The target was a xylose isomerase-like TIM barrel domain-containing protein from unclassified Candidatus Bathyarchaeota.

Target sequence: MRIGFLVGGQLGNLKETVEWASANGFKALEINSRPGSPLIDPEKILKRGAGEVKKILKGKDVIISCLTWCPNNMDPNLKVRRRNNEHVKKMIEAAVELDVPVVSTWIGRVPGSLDKNMEVYAEVWPSIVEHAEKHDIKIAIENCMGNIAHSPYIWERMFKIIPSKNLGLNFDPSHLVFQFIDYLEAVRRFGSRIYHTHCKDTEVLWWRLSWVGYTGEGWWRFRIPGLGDIDWKRFISALQDQGYDYVLSIEHEDPVYHGVEGFRKGLIIGLRHLSQFLP

Starting minibinder sequence: MKLFSFLSKSEKKELIKKLKEEIEEIMEIASDLREKMHDEGEKTSENVRKFGELWDILDVLQEEIEILEAQLK

Co-folded model of the target and the binder:
Amino acid sequence: MRIGFLVGGQLGNLKETVEWASANGFKALEINSRPGSPLIDPEKILKRGAGEVKKILKGKDVIISCLTWCPNNMDPNLKVRRRNNEHVKKMIEAAVELDVPVVSTWIGRVPGSLDKNMEVYAEVWPSIVEHAEKHDIKIAIENCMGNIAHSPYIWERMFKIIPSKNLGLNFDPSHLVFQFIDYLEAVRRFGSRIYHTHCKDTEVLWWRLSWVGYTGEGWWRFRIPGLGDIDWKRFISALQDQGYDYVLSIEHEDPVYHGVEGFRKGLIIGLRHLSQFLP
Amino acid sequence: MKLFSFLSKSEKKELIKKLKEEIEEIMEIASDLREKMHDEGEKTSENVRKFGELWDILDVLQEEIEILEAQLK
């Protein structure tokens, strides 16, 4: 497994980011590839090719593991929906040019029931998945409260409706902790669908939870791996037992390590913690 | 008893229009909050909860539209 991180420009341009990652022992980058991304803009890759990016990576033990952008791909505004879906398809095509095997995004969400959401998913998502199949790219959906794909019972329906092997998960255990979902069991059940991971921790503030209850505010926060409640040793072991051998991508959303210096320092702490559990 | 059954067909159509307008406004609020959380580093438990509450409201408004539409056939 390679340890990397998600980055959108916090470390400067792509060259500066790759150089910092390499110098500090990171072996992968998950890159925010939103429209107009200062690091990797899919439209620019399609127009100009991947040559500049490949030159920056040459001789470095750092790969680009995933191109990531998480819009509402089921936005009820059809103009917005089409624009978002088109950009995700451009990310798939750019990933081919860059030799990147994984694109990560959100399913999206519409107002209404789960049944309504699955109906819209069945209308929208086959075209995106067919594009990924054509290009031999895996789409890794991040489980997150920001889209419908937040819990395992929904993932089961998603894969029943679209059983393609090109659709899977960018698995983030941090979003399961505050839902009281056993993330180790989720890995065991969905392991063959895990194509990328987000290593983000969650700390339960028990003193606060005991005071306000689970319906109250402020009883959990995101942390760098090792500073929260996730058992990273058991998580990595569970991934390995499922045959997962790809990237552990740190997602830094720790409020204690804020700013540019906090971004760098937090990533190094997470690297050191996760490195303990690699063979 | 069916919700909205006292409304005329014209009143039901007007209510659907208003509910769709509210959904559009709340969707923009939810989109702005998503950008703050994802792009501006404000992904706190409070903002994650607020985001969920906005979507709970959106889900209810949509359900009301569906009830009204079923009554109009």

All structures and outcomes here were computed, and none was measured in an assay.

## Variant 1: R49H

With R49H, the binder was predicted to hold the target about as strongly as the starting design, which remained the current lead. R49, in the binder's second helix, had hydrogen-bonded to the backbone of target T215 and G216 and rested against T215 and E217. Histidine kept only E217 as a partner but formed a hydrogen bond to it, which may have offset the losses.

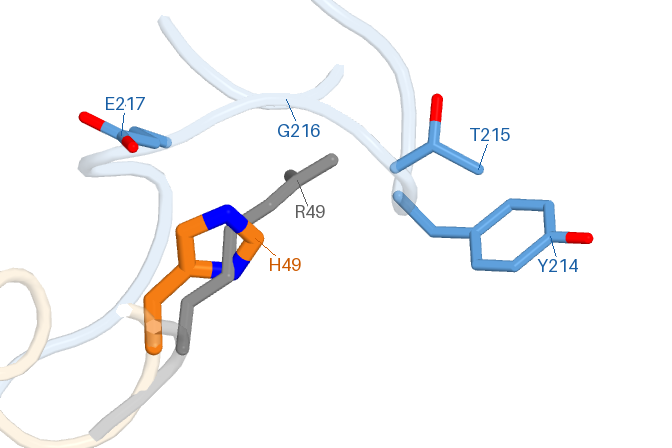
R49H beside target T215, G216 and E217, with the old side chain gray, the new one orange and target residues blue. These views use one predicted model apiece and draw its polar contacts as dashes; some don't hold up in repeat predictions, and the text doesn't count them.

## Variant 2: M27W

The change M27W gave a binder modelled to be about as tight as the current lead, and it was not kept. In the first helix, tryptophan lay against target P76 and P111, just as methionine had. The larger side chain found no new partner, suggesting that the two prolines tolerated extra bulk without rewarding it.

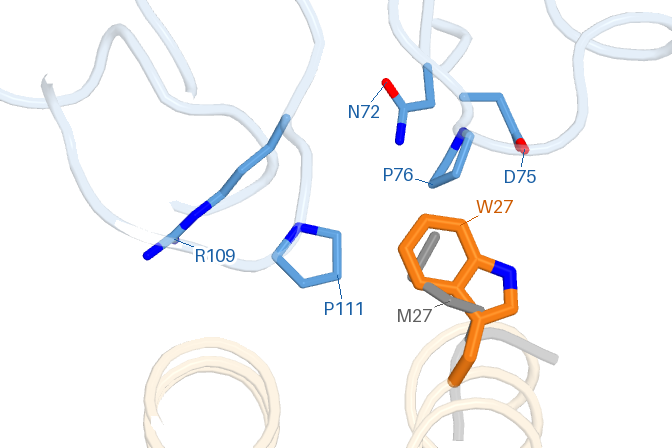
M27W with target P76, R109 and P111.

## Variant 3: W55M

W55M was expected to leave the binder gripping the target far less tightly, and it was discarded. W55, in the second helix, had rested against target R109, V110 and P111. The methionine variant could not be placed reliably on the target, so its contacts were unknown. A flat aromatic ring suits arginine and proline surfaces, and a flexible chain was plausibly a poor substitute.

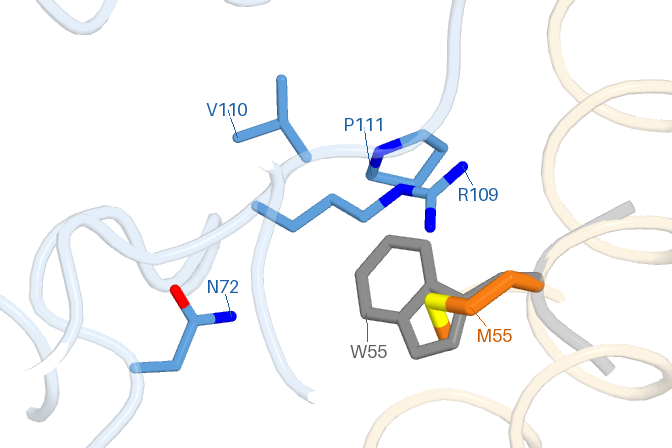
W55M near target R109, V110 and P111.

## Variant 4: S45T

Relative to the current lead, S45T made the predicted interaction neither stronger nor weaker, so serine stayed. This second-helix residue had touched target W220 and hydrogen-bonded to its backbone, whereas threonine leaned on target R221. Elsewhere, binder R34 met target P71 and binder D39 met the target's own R34, while binder V48 and D59 lost their packing against target M145 and G112, respectively. Gains and losses may have cancelled.

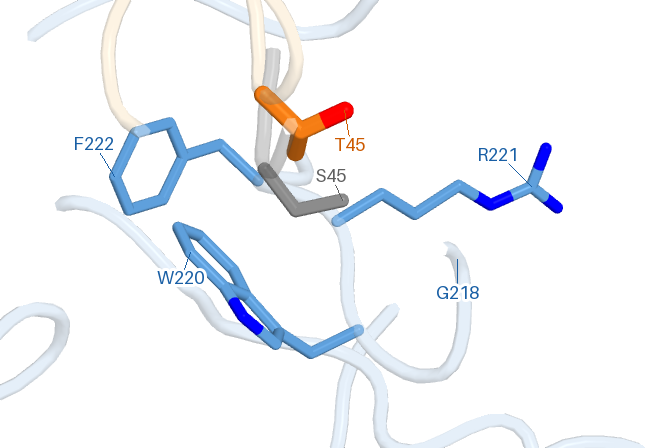
S45T alongside target W220, R221 and F222.

## Variant 5: W55L

Once changed by W55L, the binder was predicted to bind far less strongly, and tryptophan was retained. No dependable model of the complex emerged to show what became of the contacts with target R109, V110 and P111. Since leucine is also nonpolar, hydrophobicity alone appeared insufficient here.

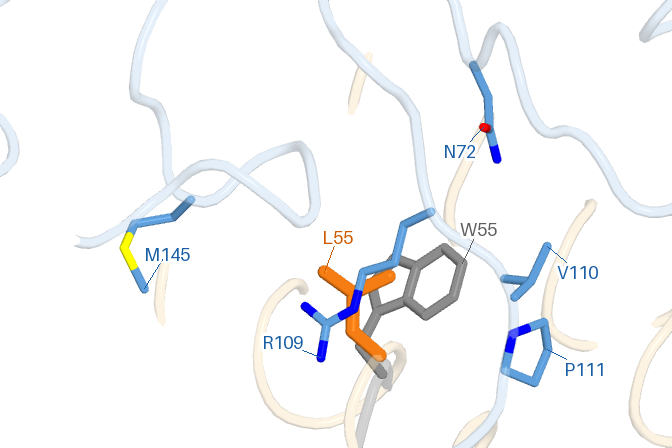
W55L laid onto the earlier design's pose, with target R109, V110 and P111.

## Variant 6: Q62W

Q62W produced a looser predicted binder than the current lead and was set aside. Like glutamine, tryptophan at this second-helix position contacted target P111 and G112, but binder D59 no longer packed against G112. The bulky ring may have hindered the helix's approach to this target loop.

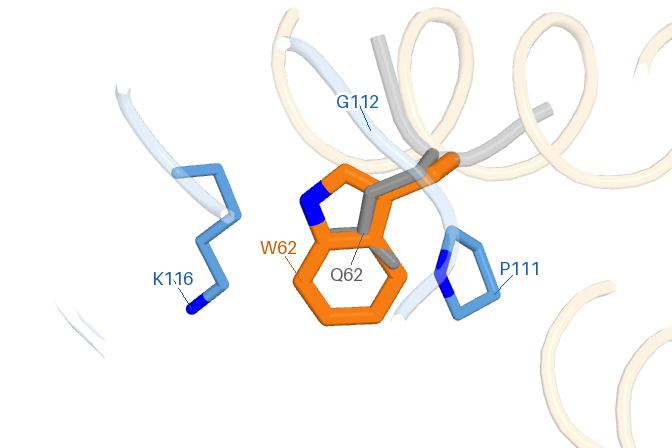
Q62W next to target P111, G112 and K116.

## Variant 7: Q62R

By prediction, Q62R left the binder holding the target less tightly, so it was not adopted. Arginine preserved the contacts with target P111 and G112, and binder V48 gained one with target F222. These contacts did not explain the decline, though a long, charged side chain may have been awkward to accommodate against the loop.

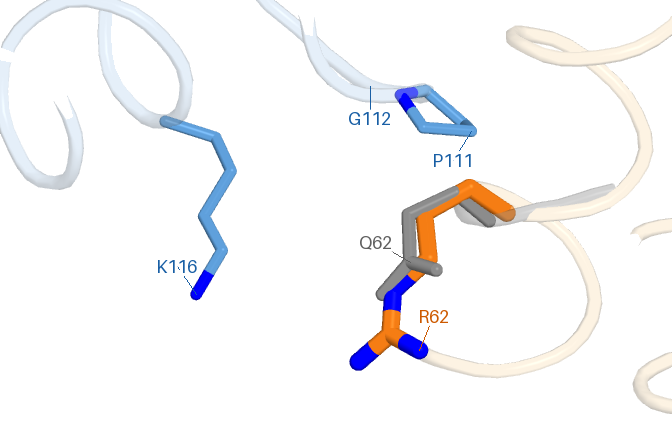
Q62R with target P111, G112 and K116.

## Variant 8: W55Y

Compared with the current lead, W55Y left the computed strength of the interaction about the same, and it was not carried forward. Tyrosine lay against target R109 but lacked tryptophan's contacts with V110 and P111. Set beside methionine and leucine, this suggested that an aromatic face near R109 mattered most, perhaps through attraction between the ring and the arginine's positive charge.

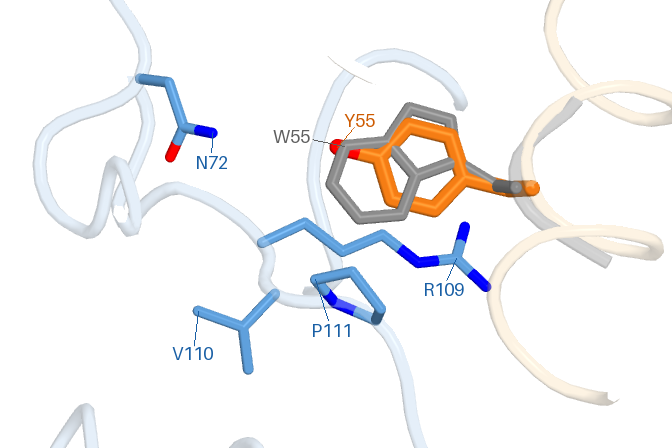
W55Y beside target R109, V110 and P111.

## Variant 9: R49K

Carrying R49K, the binder was expected to bind about as strongly as before, and the current lead stood. Lysine kept the hydrogen bond to the backbone of target T215, but lost the one to G216 and the packing against T215 and E217. As with histidine, arginine's exact network seemed dispensable when another polar side chain could reach this loop.

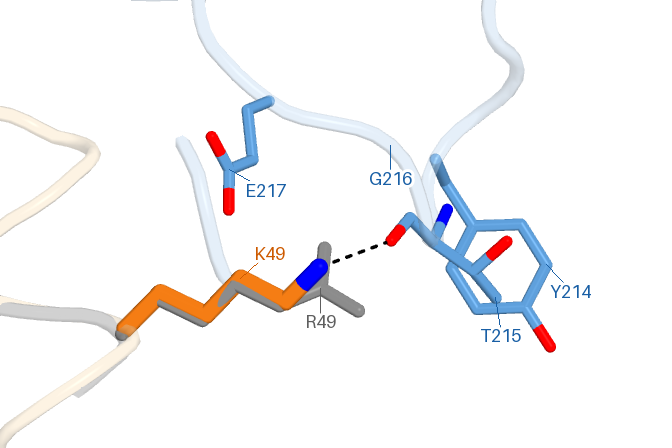
R49K near target T215, G216 and E217.

## Variant 10: W55V

The binder resulting from W55V was modelled as far looser than the current lead and was dropped. Its position on the target was too uncertain for contacts to be assigned. Valine, short and branched, presumably could not replace the broad ring that had covered target R109, V110 and P111, and it is also less suited to helices.

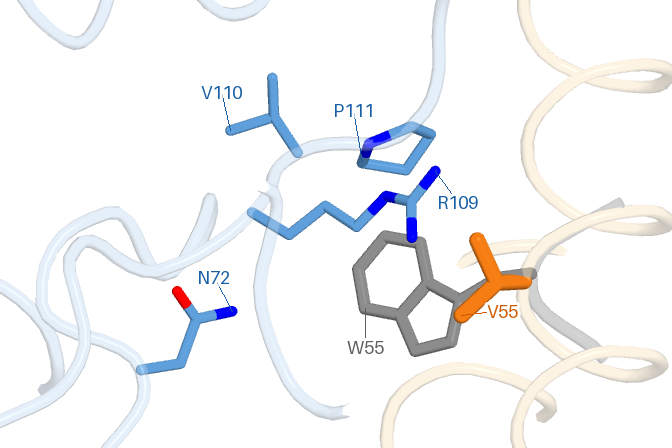
W55V with target R109, V110 and P111.

## Variant 11: Q62G

Q62G was predicted to leave the binder holding the target more tightly, and this variant became the current lead. Glycine only grazed target P111 and G112, where glutamine had packed, but other binder residues engaged. I23 reached target P111, E63 met target G112, and E66 hydrogen-bonded to the backbone of target S113.

In exchange, binder V48 and D59 lost their packing against target M145 and G112, and binder R49 lost its hydrogen bond to target G216. Removing the side chain probably let the helix settle against the loop, consistent with the poorer showing of tryptophan and arginine.

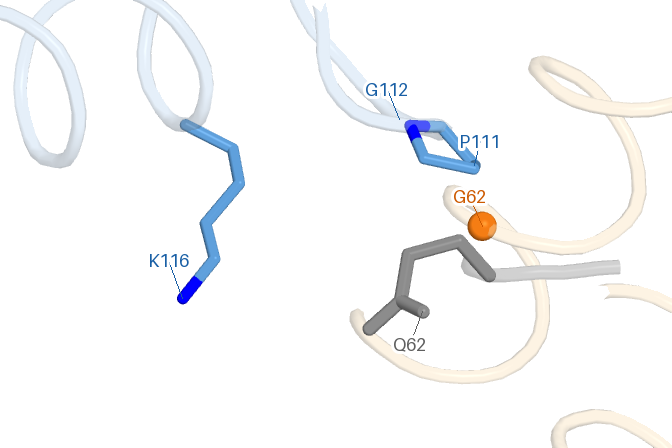
Q62G alongside target P111, G112 and K116.

## Variant 12: M27V

Relative to the current lead, now containing G62, M27V made the modelled interaction neither stronger nor weaker, so methionine remained. Valine still touched target P76 but no longer reached P111. All three residues examined here contacted P76, so a nonpolar surface against that proline may have been enough.

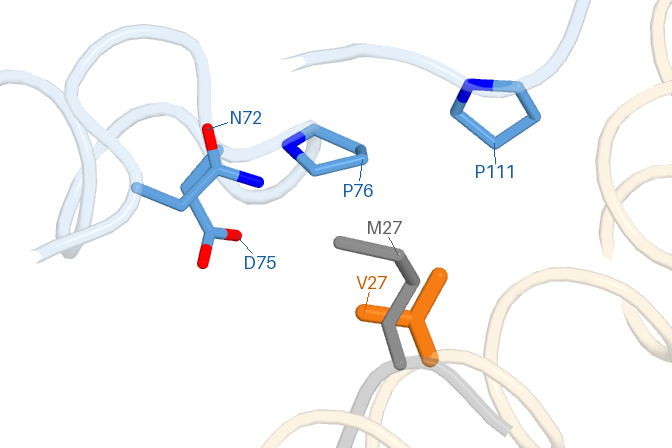
M27V next to target P76 and P111.

## Variant 13: E66Q

With E66Q, the binder was predicted to bind about as strongly as the current lead, and the change was not retained. In the second helix, glutamine reproduced glutamate's hydrogen bonds to the backbone and side chain of target S113, along with its packing against K116. The negative charge therefore seemed unnecessary, despite the nearby lysine.

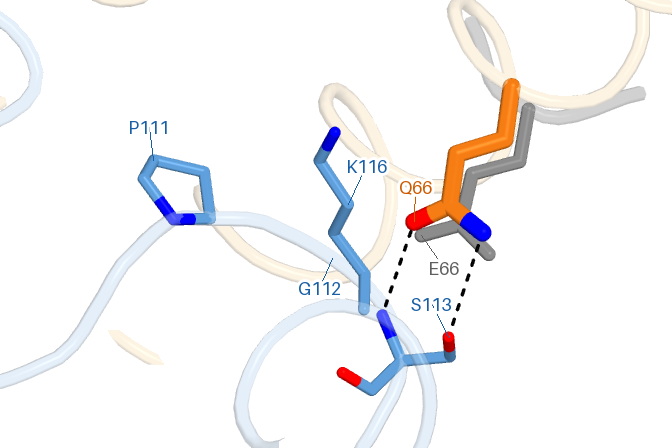
E66Q beside target S113 and K116.

## Variant 14: R34F

R34F yielded a tighter predicted binder than the current lead and was kept. In the first helix, arginine had hydrogen-bonded to the backbone of target C70 and touched P71 and W106. Phenylalanine contacted only W106. Its ring may have matched that tryptophan better while avoiding the cost of partly burying a charge.

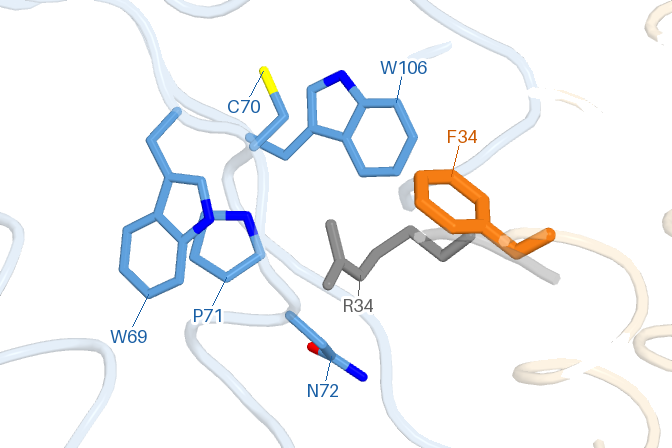
R34F with target C70, P71 and W106.

## The resulting design

The best design overall combined Q62G and R34F. It was predicted to bind far more strongly than the starting design, with a confidently modelled interface.

Final sequence: MKLFSFLSKSEKKELIKKLKEEIEEIMEIASDLFEKMHDEGEKTSENVRKFGELWDILDVLGEEIEILEAQLK

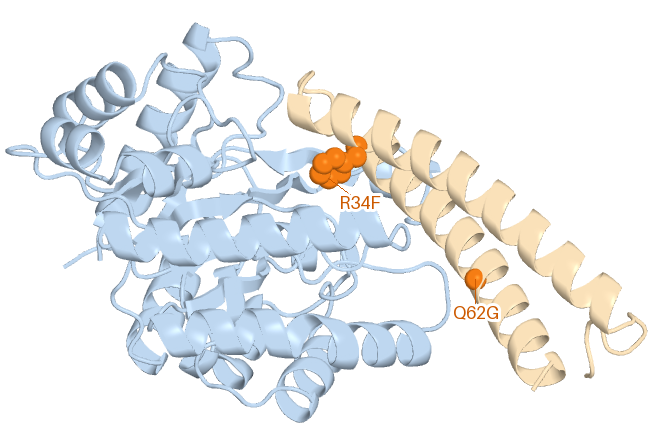
The whole final complex, with the target pale blue, the binder pale orange and the changes R34F and Q62G as orange spheres.

The predictions favored a close fit along the target loop from R109 to S113. Binder position 55 needed an aromatic ring, either tryptophan or tyrosine, and position 62 did best as glycine. Away from that loop, position 34 did better with phenylalanine than arginine against target W106.

Other binder positions were permissive. Position 27 accepted nonpolar residues of varied size, 45 took serine or threonine, 49 took arginine, lysine or histidine, and 66 took glutamate or glutamine. Binder K43 and D59 formed salt bridges with target E253 and R109, while binder V48 and L58 covered target W220 and P111, but none of these was varied. The choices to avoid, according to the predictions, were nonaromatic side chains at binder position 55 and bulky ones at 62.